# Fitting a minibinder to a phage connector protein

A methionine on one of the target's helices lies against a cluster of binder phenylalanines, with an aspartate a turn away and a polar loop nearby. The target is a phage gp6-like head-tail connector protein from Burkholderiaceae, and its partner is an 89-residue minibinder. All structures and binding outcomes here come from computation, with nothing measured in the lab.

Target sequence: MSDLITLAQAKAQLRITDTDSDTELADLIMAASAIVVGYLKTEAAATYTAATVPAHIRTSVLLVLASLYEDREGANDPIGPAVQSLLMRDRDPALV

Starting binder: SRRALAEVGAYLREHAGDVRALLRASRSKREAAEAVRRYIEENLPQLGLRITRRPLPGLERLRIRSGDAEMFIFVFRAASGNYSIMIFH

Computed backbone of the complex, before any changes:
């Protein structure tokens, strides 16, 4: 699988303007992408790239990224209600 | 090698019950990640894996290297309140 968002998109989401966190953000982009793809569990999701990902899935990755960033100790599930709502139609309940 | 890393993924999937038990017993993201690392090292020592843990905001990253190849395991807290893993290959 691939990263589903760019560093520039991640920085825009978090309102970060310097480069101090670039390595950390690259790792978080990978994590957020993996978490969303794993949540969907579809073959299509495994093939998305930052260039091909549907907008609502890209938004979900950005929200998961923001949740991880804000919840630094990792106390809560990064997939919150907004992400669950955005992804509800894309989960593969019947195809397995 | 990529083959060795594929074997790690297959092993964790085949033994998902053991992995869930380790994660359920963990009280922090650090403990969860260390438990997963130890499990891989203890059960697959023949693969000669090099595993490092990096704390990140919100989760832990395990980087697993074999030769020139690498894979990542992300350890994070799921809705159940238990830790979960996600593999990035």
């Amino acid at each position: 699988m691939s990263d589903l968002i760019t560093l520039a998109q991640a920085k825009a989401q978090l309102r970060i303007t310097d480069t101090d966190s670039d390595t950390e953000l690259a790792d978080l982009i990978m994590a957020a992408s993996a978490i969303v793809v794993g949540y969907l569990k579809t073959e299509a999701a495994a093939t998305y790239t930052a260039a091909t990902v549907p907008a609502h899935i890209r938004t979900s990755v950005l929200l998961v990224l923001a949740s991880l960033y804000e919840d630094r100790e990792g106390a809560n599930d990064p997939i919150g209600p907004a992400v669950q709502s955005l992804l509800m139609r894309d989960r593969d309940p019947a195809l397995v | 090698s990529r083959r060795a890393l594929a074997e790690v993924g297959a092993y964790l999937r085949e033994h998902a019950g053991d992995v869930r038990a380790l994660l359920r017993a963990s009280r922090s993201k650090r403990e969860a990640a260390e438990a997963v690392r130890r499990y891989i090292e203890e059960n697959l020592p023949q693969l000669g894996l090099r595993i490092t843990r990096r704390p990140l905001p919100g989760l832990e990253r395990l980087r697993i290297r074999s030769g020139d190849a690498e894979m990542f395991i992300f350890v994070f807290r799921a809705a159940s309140g238990n830790y979960s893993i996600m593999i990035f290959h």

The binder's strands cover the target helix bearing D27, M30, A31, A34 and I35, while its loops reach target residues between L68 and P78. Each mutant is built on the best design so far, called the reference, and compared with it. Substitutions are always in the binder.

## 1. F74R

F74, on the binder's third strand, rests against target M30, A31 and A34. Versus the reference, F74R is probably a far weaker binder. No reliable pose emerges, plausibly because this nonpolar patch cannot compensate for burying a charge.

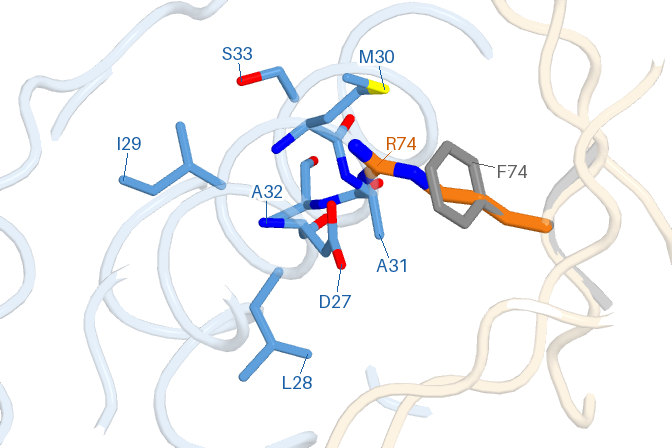
F74R laid onto the earlier pose near target M30 and A31, with the old side chain gray, the new one orange and target residues blue. Each close-up shows one of several predicted models, with close polar atoms joined by dashes; the text goes by what most predictions agree on, which may be fewer bonds.

## 2. L56V/R77E

L56, on the first strand, touches target D27, and R77, on the third, touches target A75. The pair appears to compromise predicted binding severely. The binder cannot be placed with confidence. Glutamate might be repelled by target D77, but either substitution could be responsible.

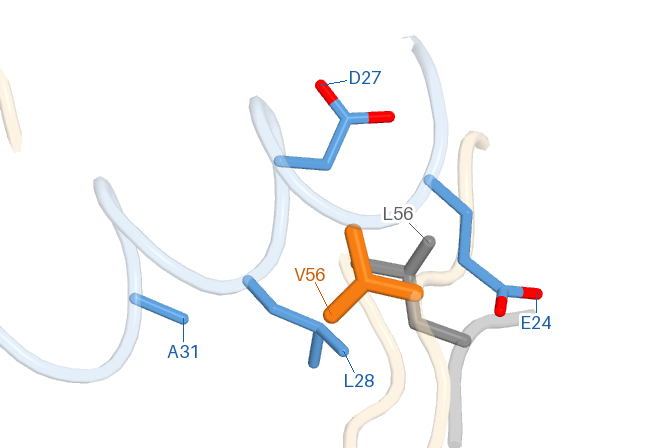
L56V laid onto the earlier pose, beside target E24, D27 and L28.

## 3. G58Y

G58 sits in a binder loop, hydrogen bonding backbone to backbone with target L68 and R72. The mutant is predicted to bind far less tightly than the reference. It finds no convincing pose, suggesting that such a close approach leaves no room for a ring.

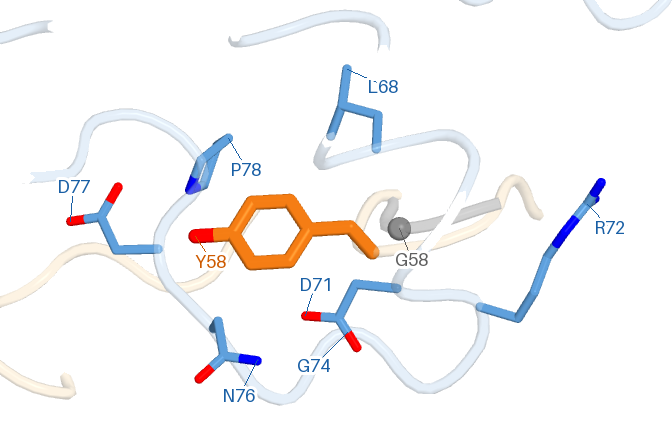
G58Y with target L68, D71 and R72.

## 4. R61M/A78H

R61, on the second strand, forms a salt bridge with target D27, while A78, on the third, grazes target D77. This mutant is probably a stronger binder than the reference, and both substitutions carry forward.

M61 now lies against target D27, H78 remains marginal, and binder R77 gains contact with target N76. Methionine may cover this spot at a lower cost in shed water than arginine, though neither substitution is tested alone.

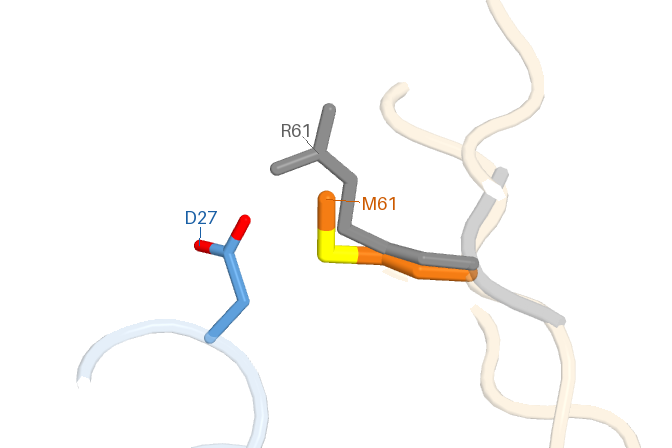
R61M beside target D27.

## 5. F74H

Histidine replaces the phenylalanine covering target M30, A31 and A34. In the model, this appears to compromise binding badly. The binder adopts a different pose, with H74 only brushing target A34 and I35. As with arginine, a polar side chain seems ill suited to this patch.

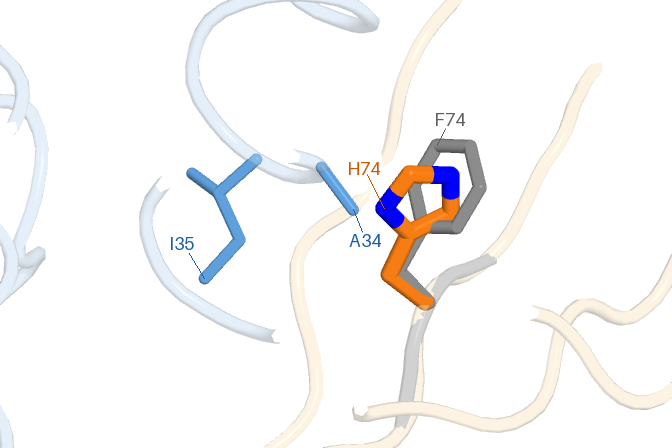
F74H near target A34 and I35, with the old binder laid onto the new pose.

## 6. L59Y

L59, on the second strand, nestles against target A31 and L68. L59Y is expected to bind much less tightly than the reference. There is no dependable pose to inspect, but a rigid ring may exceed the space that leucine fills.

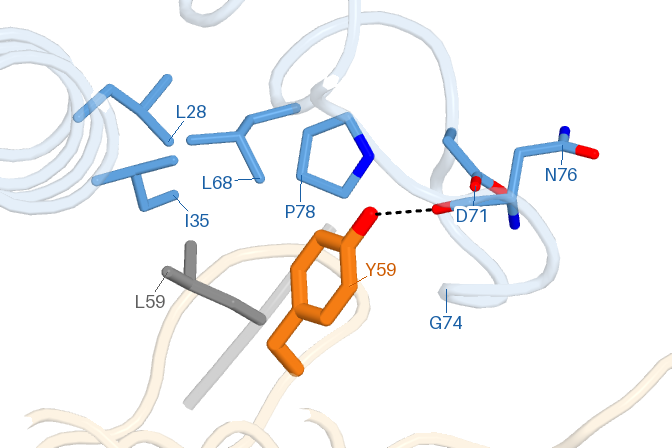
L59Y among target L28, I35 and L68.

## 7. M61Y/R77A

M61 contacts target D27, and R77 lies along target A75 and N76. Against the reference, this mutant is probably much the weaker binder. Its placement is uncertain. Crowding by tyrosine, lost loop contact from alanine, or both could be the cause.

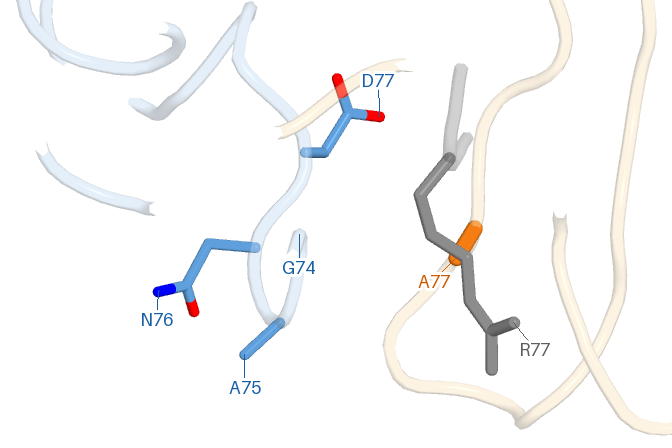
R77A beside target G74 through D77.

## 8. F88W

F88, on the fourth strand, meets target M1, S2, M30 and A34. Tryptophan appears to boost predicted binding and joins the reference. W88 keeps the contacts with M1, M30 and A34 but loses S2. The contacts alone do not explain the gain, although a broader ring may cover these nonpolar residues more fully.

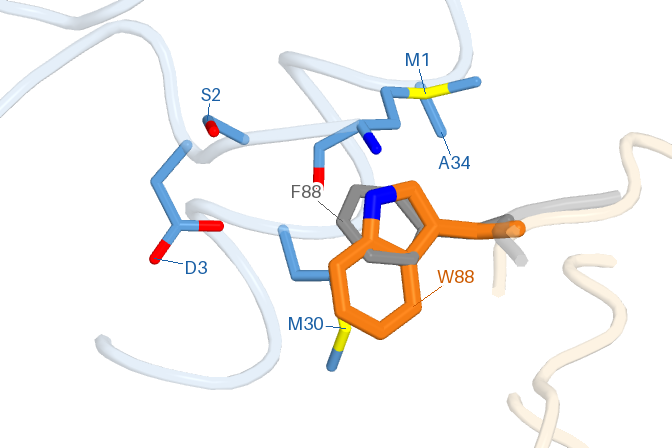
F88W with target M1, S2, M30 and A34.

## 9. L56V/F76M

L56 touches target D27, while F76, on the third strand, covers target I35 and P78. The mutant is computed to bind far less tightly than the reference.

V56 adds target L28, and M76 keeps the same partners. Among shifts elsewhere, the binder loses touch with target E73 and Y69, along with its hydrogen bond to L68. Valine's branching could disturb the adjoining loop, but its effect is not isolated.

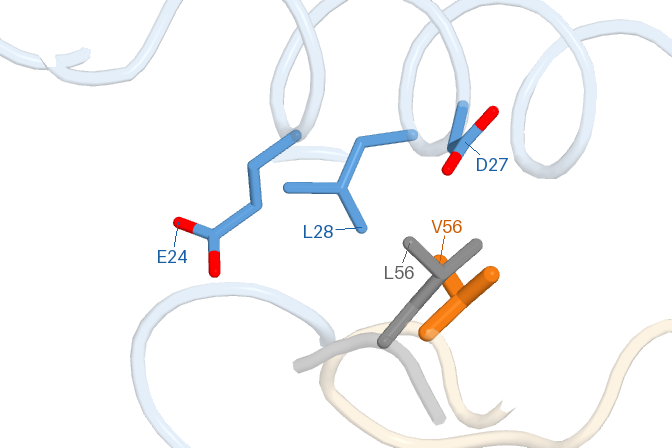
L56V beside target E24, D27 and L28.

## 10. R77L

R77 runs alongside target A75 and N76. Versus the reference, R77L is probably the weaker binder. Leucine retains only A75, and the same E73, Y69 and L68 interactions disappear as in mutant 9. Arginine's reach and polarity may suit this target loop better.

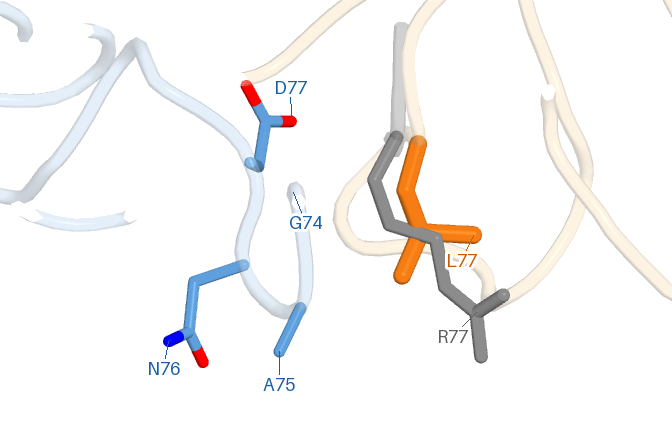
R77L with target A75, N76 and D77.

## 11. F76M/W88R

F76 sits on target I35 and P78, and W88 on target M1, M30 and A34. The combination appears neutral for predicted binding, so the reference stays. Both new residues keep those partners, and R88 adds a hydrogen bond to the backbone of target M1. Long, flexible side chains may stand in for these rings, though a gain could be masking a loss.

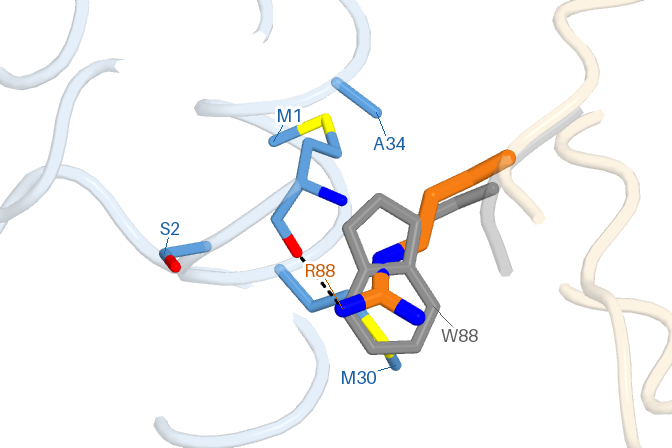
W88R with target M1, M30 and A34.

## 12. P57D/R77Y

P57, in a binder loop, fits among target E24, L28, Y69 and R72, while R77 meets target A75 and N76. This mutant is predicted to bind much less tightly than the reference.

D57 keeps only Y69 and R72. Y77 adds target D77, to which binder H78 now hydrogen bonds. An acid near target E24 may outweigh these additions, but the substitutions cannot be judged separately.

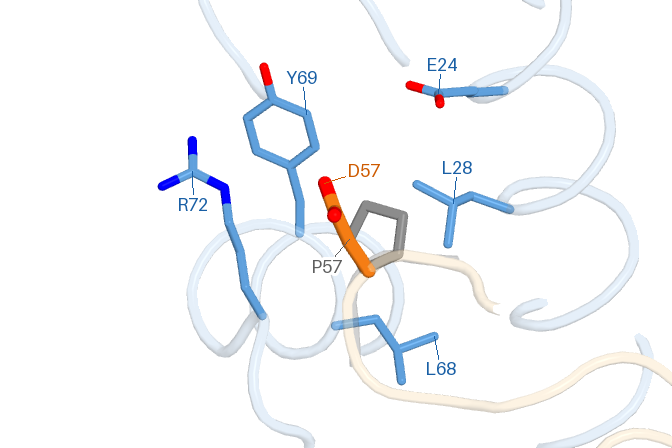
P57D among target E24, L28, Y69 and R72.

## 13. L56H

L56 leans on target D27. Histidine here appears to compromise modelled binding heavily. It hydrogen bonds to D27 and reaches target E24 and L28, yet binder G58 loses its bond to target R72, and binder L59 leaves target A31. The new contacts seem to come at the expense of the neighbors' fit.

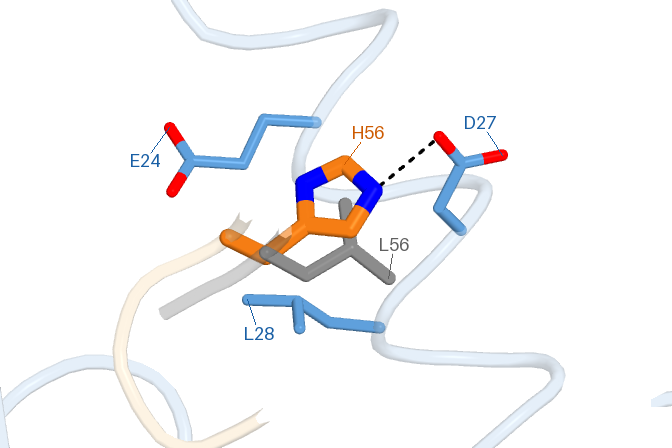
L56H with target E24, D27 and L28.

## 14. M86Y

M86, on the fourth strand, lies against target A34 and G38. M86Y is expected to bind less tightly than the reference. Tyrosine touches the same residues, so the contacts offer no explanation. Its bulk may be awkward so close to the helix.

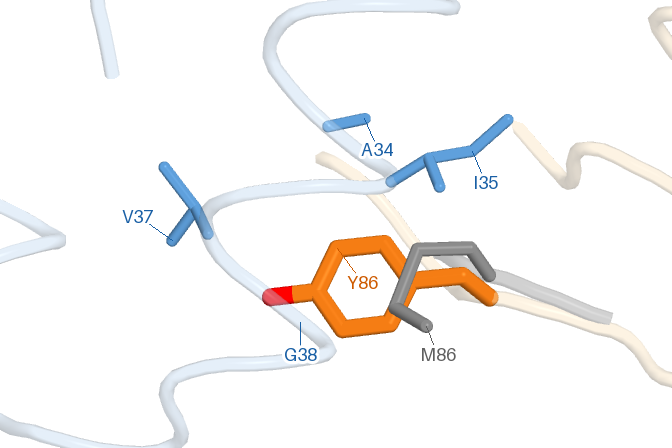
M86Y facing target A34 and G38.

## 15. P57M/M86K

P57 contacts target E24, L28, Y69 and R72, and M86 contacts target A34 and G38. Compared with the reference, this is probably a far weaker binder. No trustworthy pose results. Removing proline may loosen the loop, and lysine may bring a charge onto nonpolar surface.

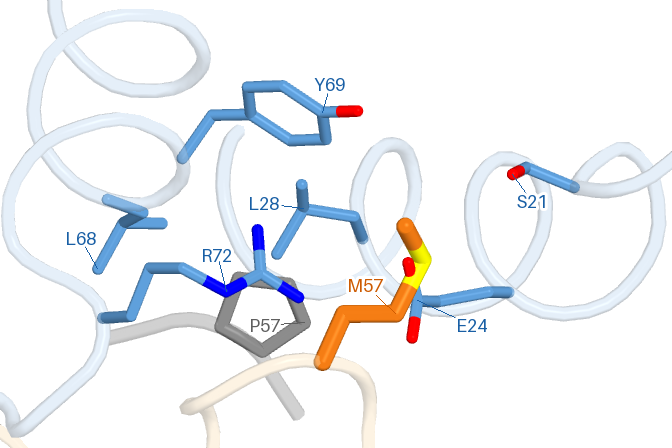
P57M laid onto the earlier pose, among target E24, L28, Y69 and R72.

## 16. K29D

K29, on the binder's second helix, touches target E73. The substitution appears to compromise predicted binding sharply. D29 only skims target E73 and G74, although binder R77 gains a hydrogen bond to the backbone of target A75. Repulsion between the new aspartate and E73 is a plausible cause.

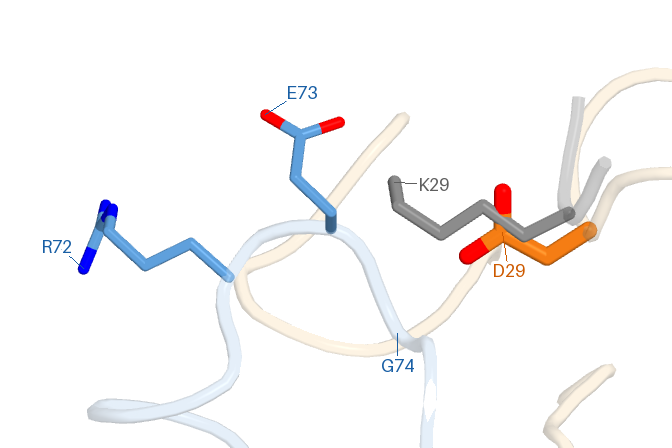
K29D near target R72, E73 and G74.

## 17. M61Q

M61 rests on target D27. M61Q is computed to bind far less tightly than the reference. Glutamine hardly engages D27, while binder M86 picks up target I35. Since glutamine and methionine are similar in length, nonpolar character seems to matter here.

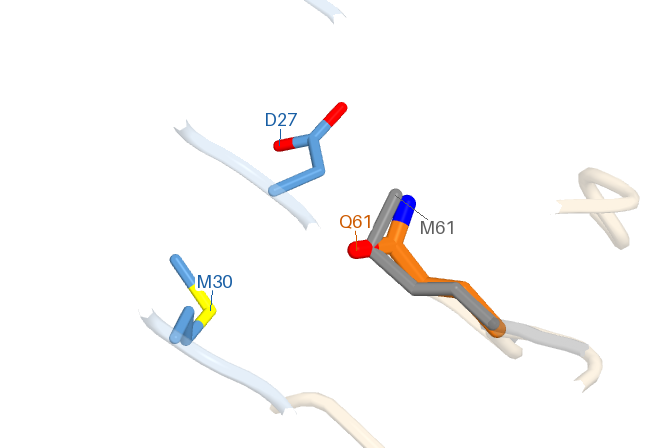
M61Q beside target D27 and M30.

## 18. M86A

Alanine replaces the methionine lying against target A34 and G38. Versus the reference, M86A is probably the stronger binder, and it is kept.

A86 touches target A34 and I35, and binder H89 gains a backbone hydrogen bond with target M1. A small side chain may let the strand settle closer. The target E73, Y69 and L68 interactions lost in mutants 9 and 10 vanish here too, so their loss alone cannot explain those outcomes.

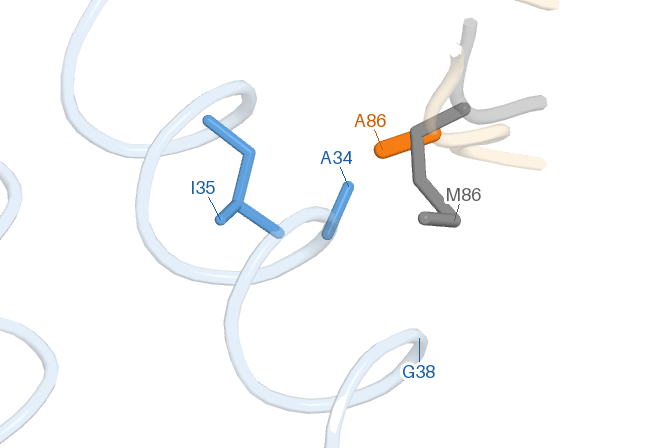
M86A with target A34, I35 and G38.

## What this target wants

The best design overall is R61M/A78H/M86A/F88W, which is predicted to bind far better than the start and has a confidently modelled interface.

Final binder: SRRALAEVGAYLREHAGDVRALLRASRSKREAAEAVRRYIEENLPQLGLRITRRPLPGLEMLRIRSGDAEMFIFVFRHASGNYSIAIWH

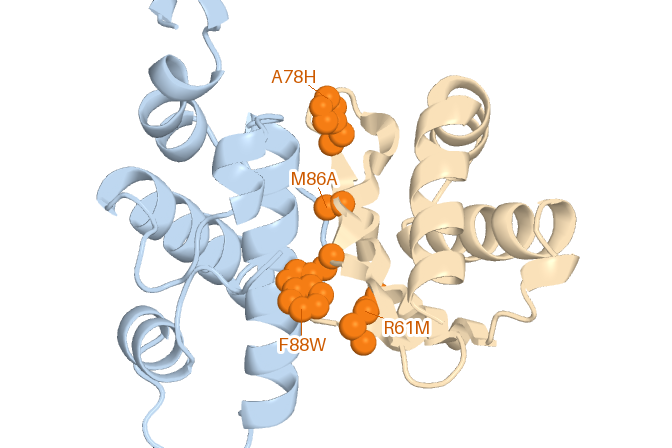
The final complex, with the target pale blue, the binder pale orange and side chains that differ from the start as orange spheres.

The predictions favor a nonpolar center, with binder F74 over target M30, A31 and A34, flanked by binder F72, F76 and L59. Size preferences are local: alanine does best at binder position 86, while tryptophan improves on phenylalanine at 88. Methionine at 76 and arginine at 88 are tolerated together.

They also favor keeping the binder's L56, P57 and G58, which present the loop backbone to target R72. Beside target D27, methionine is preferred at 61, with binder R54 supplying a salt bridge in the final model. Near the target's acidic loop, the long, basic K29 and R77 fare better than the replacements tried.

The predictions disfavor polar residues at 74, tyrosine at 58, 59 or 86, histidine at 56, glutamine at 61 and an acid at 29, even where a substitution brings an extra hydrogen bond.